The target is the sulfurtransferase complex subunit TusB from Cycloclasticus sp.

Target sequence: MLFIINKNSAVIGGCIAKASADDVVLLIEDAVFAVIECGESPVMRRSDNNTAAIYALSPDMQARGVREAACHKHIKFVDYTGFVELVVNHNPVRSIF

Starting minibinder: SHEVEEALEELEELMELLEELEDRGSDRLRALMNLVRRIMRDLRRAKSAGGGPSKSEISTTRTTITKMKTLYERIVKKLQ

Predicted complex (target, then binder):
């Protein structure tokens, strides 16, 4: 399943905690702030709970001044083309706007 | 510059097609509409900035538009 999340809220942690290894989480808009490496980030959940791939949309990071170097190491990055590819390649898609 | 106008026209046409499906909405439809709006906004901002998007940026945008049209066709087929 692909989860698309646009808010920096508790929803991110909830989705990551419930996601399986086959799931993908895509963070867009303000949700990209969650990828910044800090002490208490929902994307910092350790390996025993979740192996889902976590993506952040690069255009949204650039618009917000979020540098890739400031992000957790396991975060992956996609442009608009990569966004479309995630939506095409995953079923079902759940948008949490 | 004429390449940017063509891309915007294609995106506007795609948005109109997506809006006709909005009442039958799926999460894929909403994700696609969100993306079309964002690309149009970025193109308009680059055009207004005076330099416009680079050749690389417009080429990437054209590829993305093609993929979005393919996704649109799959959504329509699934609704039939």
């Amino acid at each position: 399943m692909l989860f698309i999340i646009n808010k920096n809220s508790a929803v991110i942690g909830g989705c990551i905690a419930k996601a399986s290894a086959d799931d993908v989480v895509l963070l867009i808009e303000d949700a990209v702030f969650a990828v910044i490496e800090c002490g208490e980030s929902p994307v910092m959940r350790r390996s025993d709970n979740n192996t889902a791939a976590i993506y952040a949309l690069s255009p949204d990071m650039q618009a917000r001044g979020v540098r890739e170097a400031a992000c957790h190491k396991h975060i992956k990055f996609v442009d608009y083309t990569g966004f479309v590819e995630l939506v095409v390649n995953h079923n079902p898609v759940r948008s949490i706007f | 510059s004429h390449e940017v106008e063509e891309a915007l026209e294609e995106l506007e046409e795609l948005m109109e097609l997506l809006e006709e499906l909005e009442d039958r909405g799926s999460d894929r439809l909403r994700a696609l509409m969100n993306l079309v709006r964002r690309i149009m906004r970025d193109l308009r901002r680059a055009k207004s900035a005076g330099g416009g998007p680079s050749k690389s940026e417009i080429s990437t945008t054209r590829t993305t538009i093609t993929k979005m049209k393919t996704l649109y066709e799959r959504i329509v087929k699934k609704l039939q």

All structures and outcomes here come from a computational model, so they are plausible predictions that no experiment has checked.

The first candidate carries Ser26Glu and ranks about the same as the starting design. Binder position 26 lies in a loop, where neither serine nor glutamate keeps a steady contact with TusB. Nearby, the binder's Arg28 loses its hydrogen bonds to the backbone of target Val87 and His90, at no evident cost. The starting design remains the template, the best design so far on which each new substitution is made.

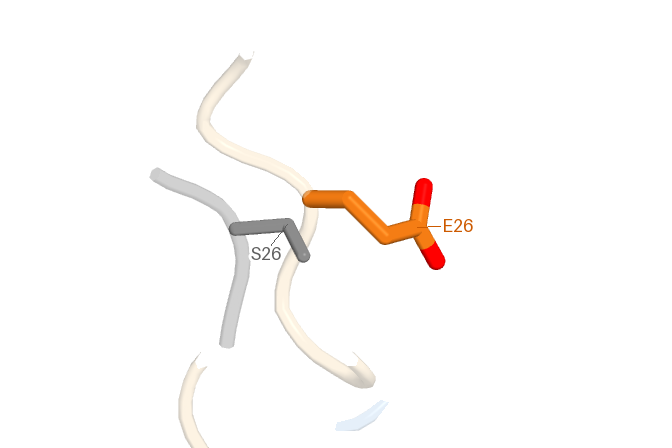
Ser26Glu, with the old side chain in gray and the new one in orange; target residues, blue in these close-ups, are too distant to appear here. Throughout, dashed lines are the polar contacts of just the one model drawn; only those that persist from model to model count as bonds in the text.

Arg30Tyr, in the binder's second helix, leaves predicted binding unchanged. An aromatic ring can contribute when it has a surface to lie against, but the tyrosine, like the arginine before it, finds no lasting partner on the target. The template keeps Arg30.

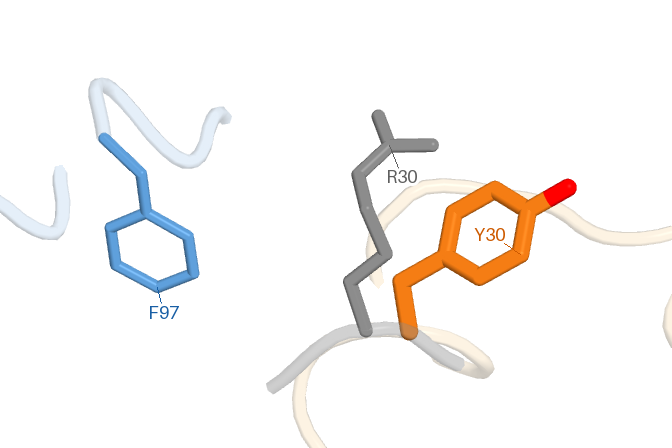
Arg30Tyr, shown with target Phe97.

Arg38Leu, further along helix 2, is predicted to bind better. The arginine forms salt bridges with target Glu29 and Asp60 and rests against Tyr80. Leucine sits against Glu29 and Tyr80, and its backbone hydrogen-bonds to Tyr80. Meanwhile, other binder arginines take over the salt bridges, Arg37 with Glu29 and Arg41 with Asp60, and binder Arg30 reaches target Phe97. The likely benefit is a hydrophobic side chain beside the tyrosine ring with no sacrifice of charge pairing. This candidate becomes the template.

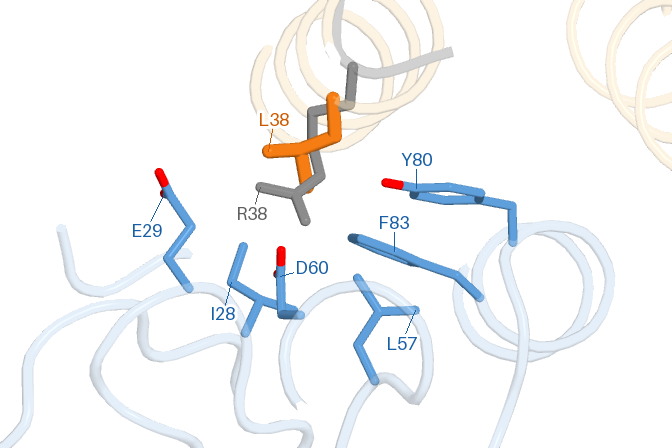
Arg38Leu among target Ile28, Glu29, Leu57, Asp60, Tyr80 and Phe83.

Asp42Ile, one helical turn on, scores far below the template. Both side chains touch target Tyr80, but only aspartate can hydrogen-bond to it. Other contacts along the helix disappear too, including the salt bridge from binder Arg37 to target Glu29. The result suggests that Tyr80 needs a polar partner as well as nonpolar cover, and Asp42 stays.

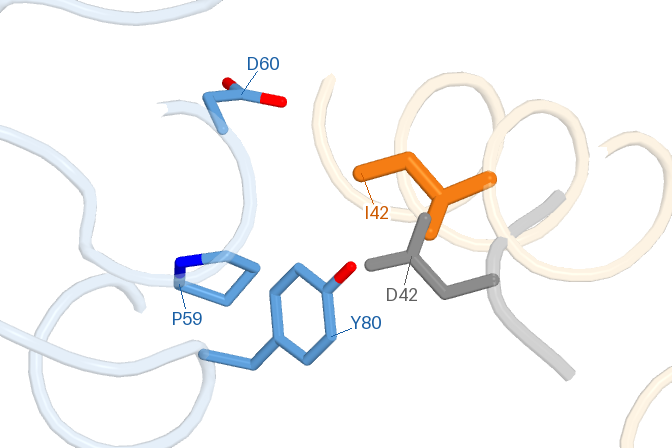
Asp42Ile with target Pro59, Asp60 and Tyr80.

With Arg37Tyr, also in helix 2, the ranking is essentially unchanged. The salt bridge to target Glu29 goes, and the tyrosine makes no steady contact in its place. However, binder Arg41 now pairs with Glu29, which may explain why the loss is tolerated: long, flexible arginines can cover for one another. The substitution is not carried forward.

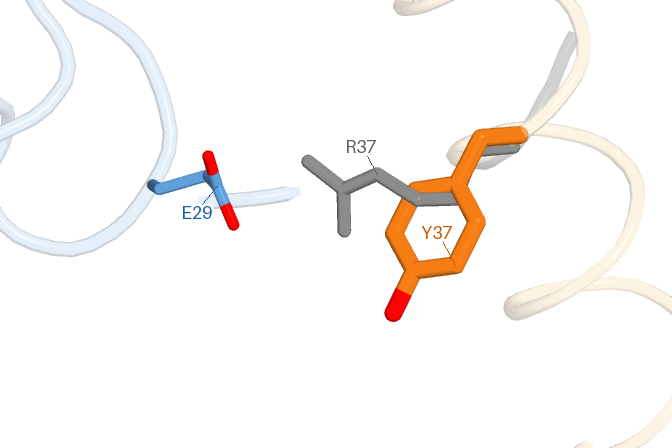
Arg37Tyr with target Glu29.

Asp27His, at the start of helix 2, is expected to reduce affinity. Histidine retains the aspartate's contacts with target Val93 and Arg94 and adds hydrogen bonds with Ser95, so the contacts alone do not explain the decline. Extra hydrogen bonds need not be a net gain, since polar groups must give up water to form them. The template is left as it is.

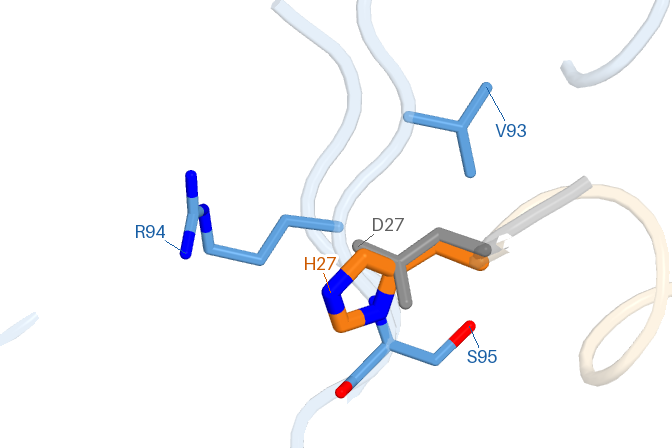
Asp27His beside target Val93, Arg94 and Ser95.

Asp27Ser, at the same position, ranks better than the template. Serine gives up the contact with target Arg94, but stays against Val93 and hydrogen-bonds to that residue's backbone. A small, neutral hydroxyl side chain may fit this stretch of target backbone more comfortably than a charged aspartate or a bulky histidine. Ser27 joins Leu38 in the template.

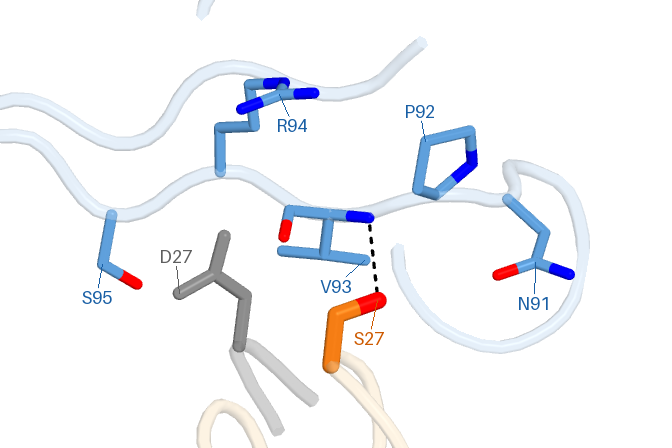
Asp27Ser alongside the target segment from Asn91 to Ser95.

Next door in helix 2, Arg28Lys improves predicted binding. In the current template, the arginine hydrogen-bonds to the backbone of target Val87 and Val88 and lies against Val87 and Asn91. Lysine keeps all of this, adding a hydrogen bond to the His90 backbone and a contact with Val93. Binder Arg30 also settles against target Ser95 and Phe97. Backbone carbonyls are exposed where a helix ends, and lysine's compact positive tip plausibly fits among them better than arginine's broad one. Lys28 is carried forward.

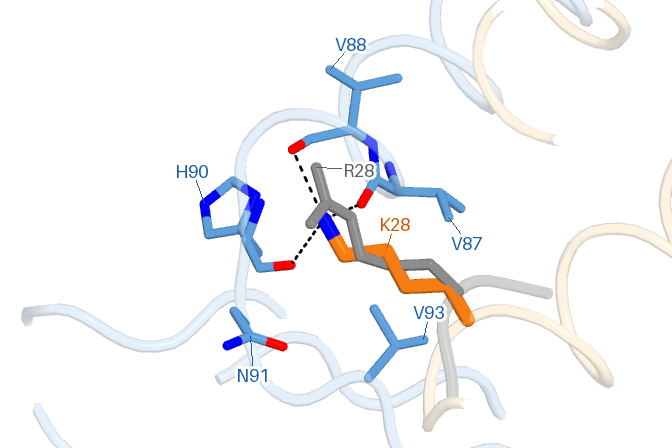
Arg28Lys with target Val87, Val88, His90, Asn91 and Val93.

Leu71Ile, in the binder's third helix, is predicted to bind far worse. Leucine touches both Val87 and Val88 of the target, whereas isoleucine reaches only Val88. Binder Lys28 and Arg30 lose contacts as well. The two side chains have the same atoms, but isoleucine branches closer to the backbone, a shape that probably suits this nonpolar patch less well and is also less favorable in a helix. The template retains Leu71.

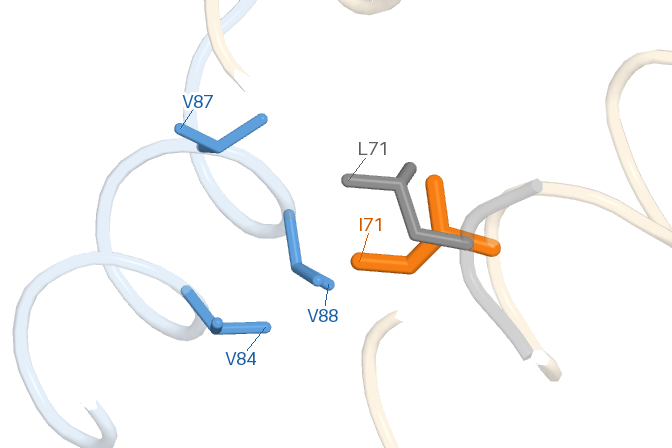
Leu71Ile facing target Val84, Val87 and Val88.

Back in helix 2, Arg30Gln scores level with the template. Arginine here lies against target Ser95 and Phe97, while the shorter glutamine only grazes Ser95. Those arginine contacts therefore seem to contribute little. With nothing gained, Arg30 remains.

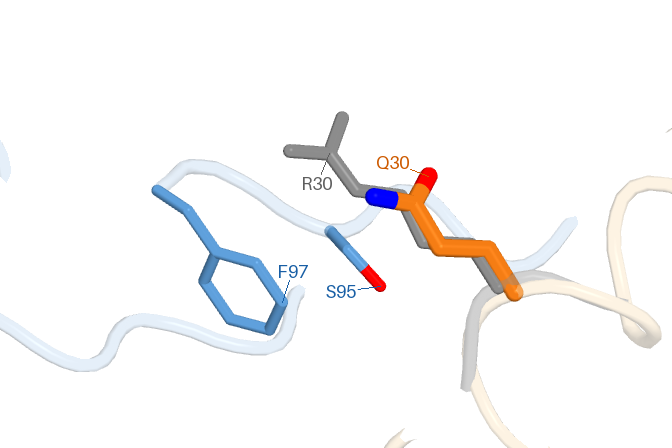
Arg30Gln with target Ser95 and Phe97.

Asn34Ile, in the same helix, is expected to enhance affinity. Asparagine contacts target Phe97 alone, while isoleucine touches both Phe97 and Phe83. A hydrocarbon side chain is a natural partner for these aromatic rings, and it avoids the cost of shielding a polar amide from water. That apparently outweighs losses elsewhere, including the hydrogen bond from binder Lys28 to target His90. Ile34 enters the template.

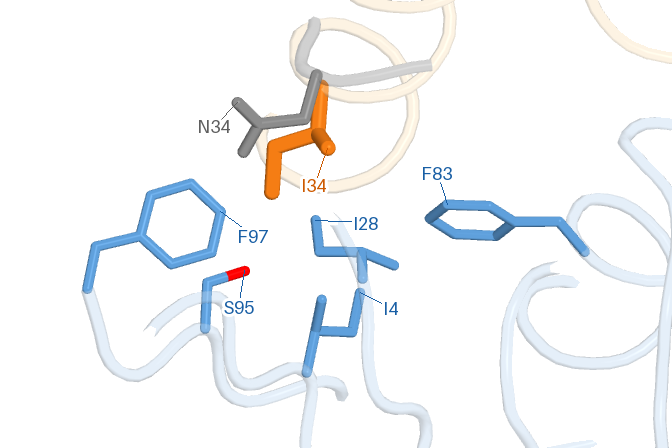
Asn34Ile among target Ile4, Ile28, Phe83, Ser95 and Phe97.

Arg30Gln, now made on the template containing Ile34, again leaves predicted binding unchanged. In this setting both arginine and glutamine merely brush target Ser95, consistent with a position on the rim of the interface. The arginine is kept.

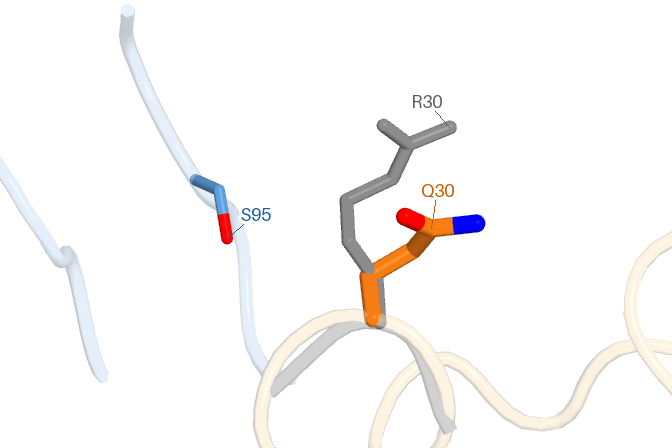
Arg30Gln with target Ser95.

Thr64Ser, in helix 3, ranks on a par with the template. Serine lacks threonine's methyl group but has its hydroxyl, and it preserves the contact with target Tyr80 and the hydrogen bond to Thr81, adding another to the Thr81 backbone. Elsewhere the changes are mixed: binder Lys67 gains a contact with target Val84, for example, while binder Ile34 and Leu71 lose touch with Phe83 and Val87, respectively. Gains and losses may cancel, and Thr64 stays.

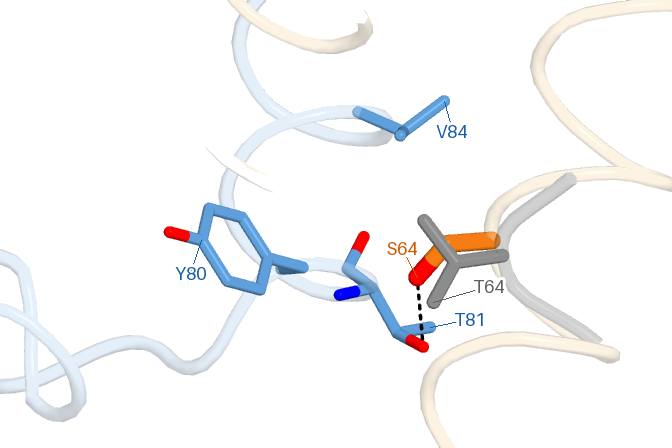
Thr64Ser with target Tyr80, Thr81 and Val84.

Lys69Arg makes no appreciable difference to predicted binding. It exchanges one positive side chain for another at a helix 3 position where neither engages the target in a sustained way. The template does not change.

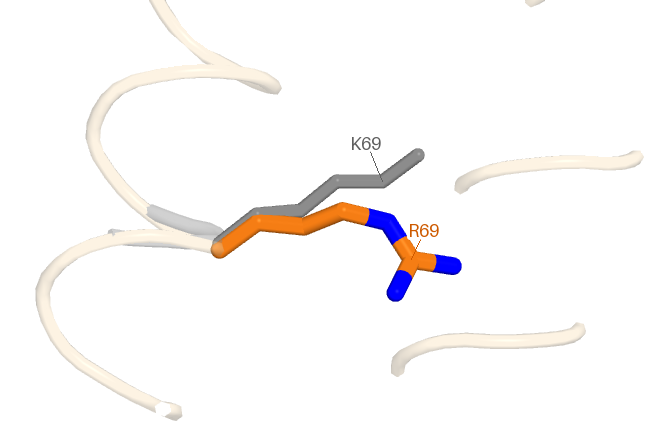
Lys69Arg, with no target residue near enough to be drawn.

Ile34Asp scores below the template. The aspartate in helix 2 still touches target Phe97 and gains a hydrogen bond to Ser95, but the contact with Phe83 is lost. Placing a charge beside nonpolar rings probably costs more than the hydrogen bond returns. Isoleucine, which now outranks both polar residues seen at this position, is retained.

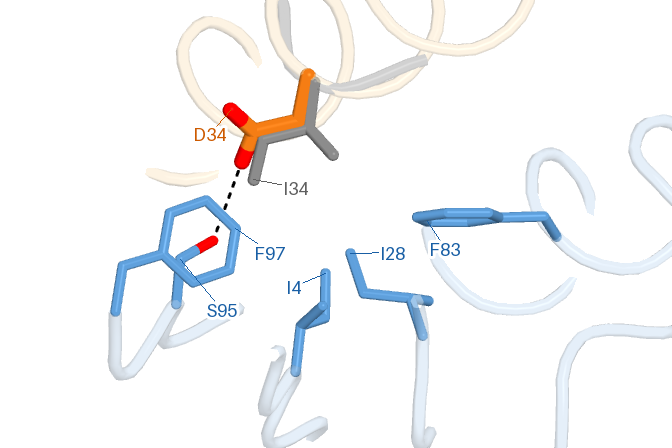
Ile34Asp among target Ile4, Ile28, Phe83, Ser95 and Phe97.

Ser27Thr is predicted to bind about as well as the template. Threonine reproduces serine's contact with target Val93 and its hydrogen bond to the Val93 backbone. This supports the idea that a small hydroxyl side chain is what suits the start of helix 2, with an extra methyl group making little difference. Ser27 stays.

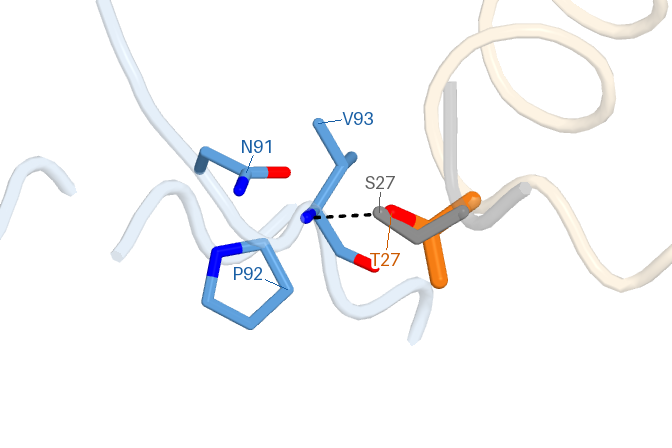
Ser27Thr with target Asn91, Pro92 and Val93.

The best design overall carries Asp27Ser/Arg28Lys/Asn34Ile/Arg38Leu. It ranks far better than the starting design, and its interface is predicted with confidence.

Final sequence: SHEVEEALEELEELMELLEELEDRGSSKLRALMILVRLIMRDLRRAKSAGGGPSKSEISTTRTTITKMKTLYERIVKKLQ

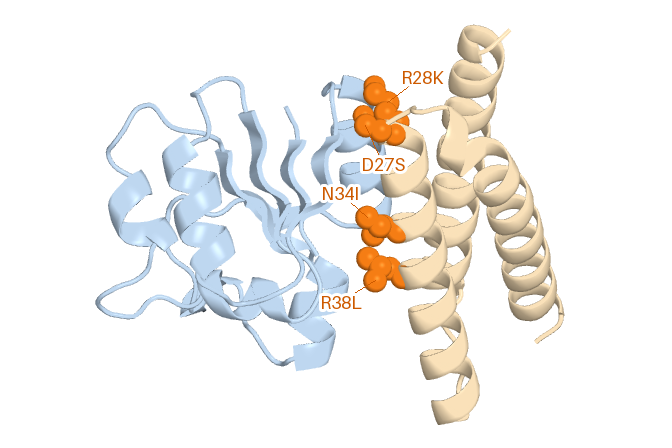
The whole final complex, with TusB in pale blue, the binder in pale orange and the side chains that differ from the start as orange spheres.

The predictions favor a binder that covers TusB's aromatic and valine-rich surface with well-shaped hydrophobic side chains. On helix 2, Ile34 meets target Phe83 and Phe97, and Leu38 meets Tyr80. On helix 3, Leu71 spans target Val87 and Val88. Binder Ala31, Leu35, Ile39 and Met68 complete this nonpolar face, though no candidate tests them.

Around that core, the model prefers specific polar partners: serine or threonine at binder position 27 for the target's Val93 backbone, lysine at 28 for the backbone of Val87 and Val88, and aspartate at 42 for Tyr80. Either threonine or serine at 64 can hydrogen-bond to target Thr81. Binder Arg37 and Arg41 serve the acidic patch of Glu29 and Asp60, although Arg37 appears replaceable. Positions 26, 30 and 69 are indifferent to the substitutions tried.

The changes to avoid, on these predictions, are histidine at binder position 27, aspartate or asparagine at 34, a return to arginine at 28 or 38, and above all isoleucine at 42 or 71, where it gives up the hydrogen bond to target Tyr80 or the contact with target Val87.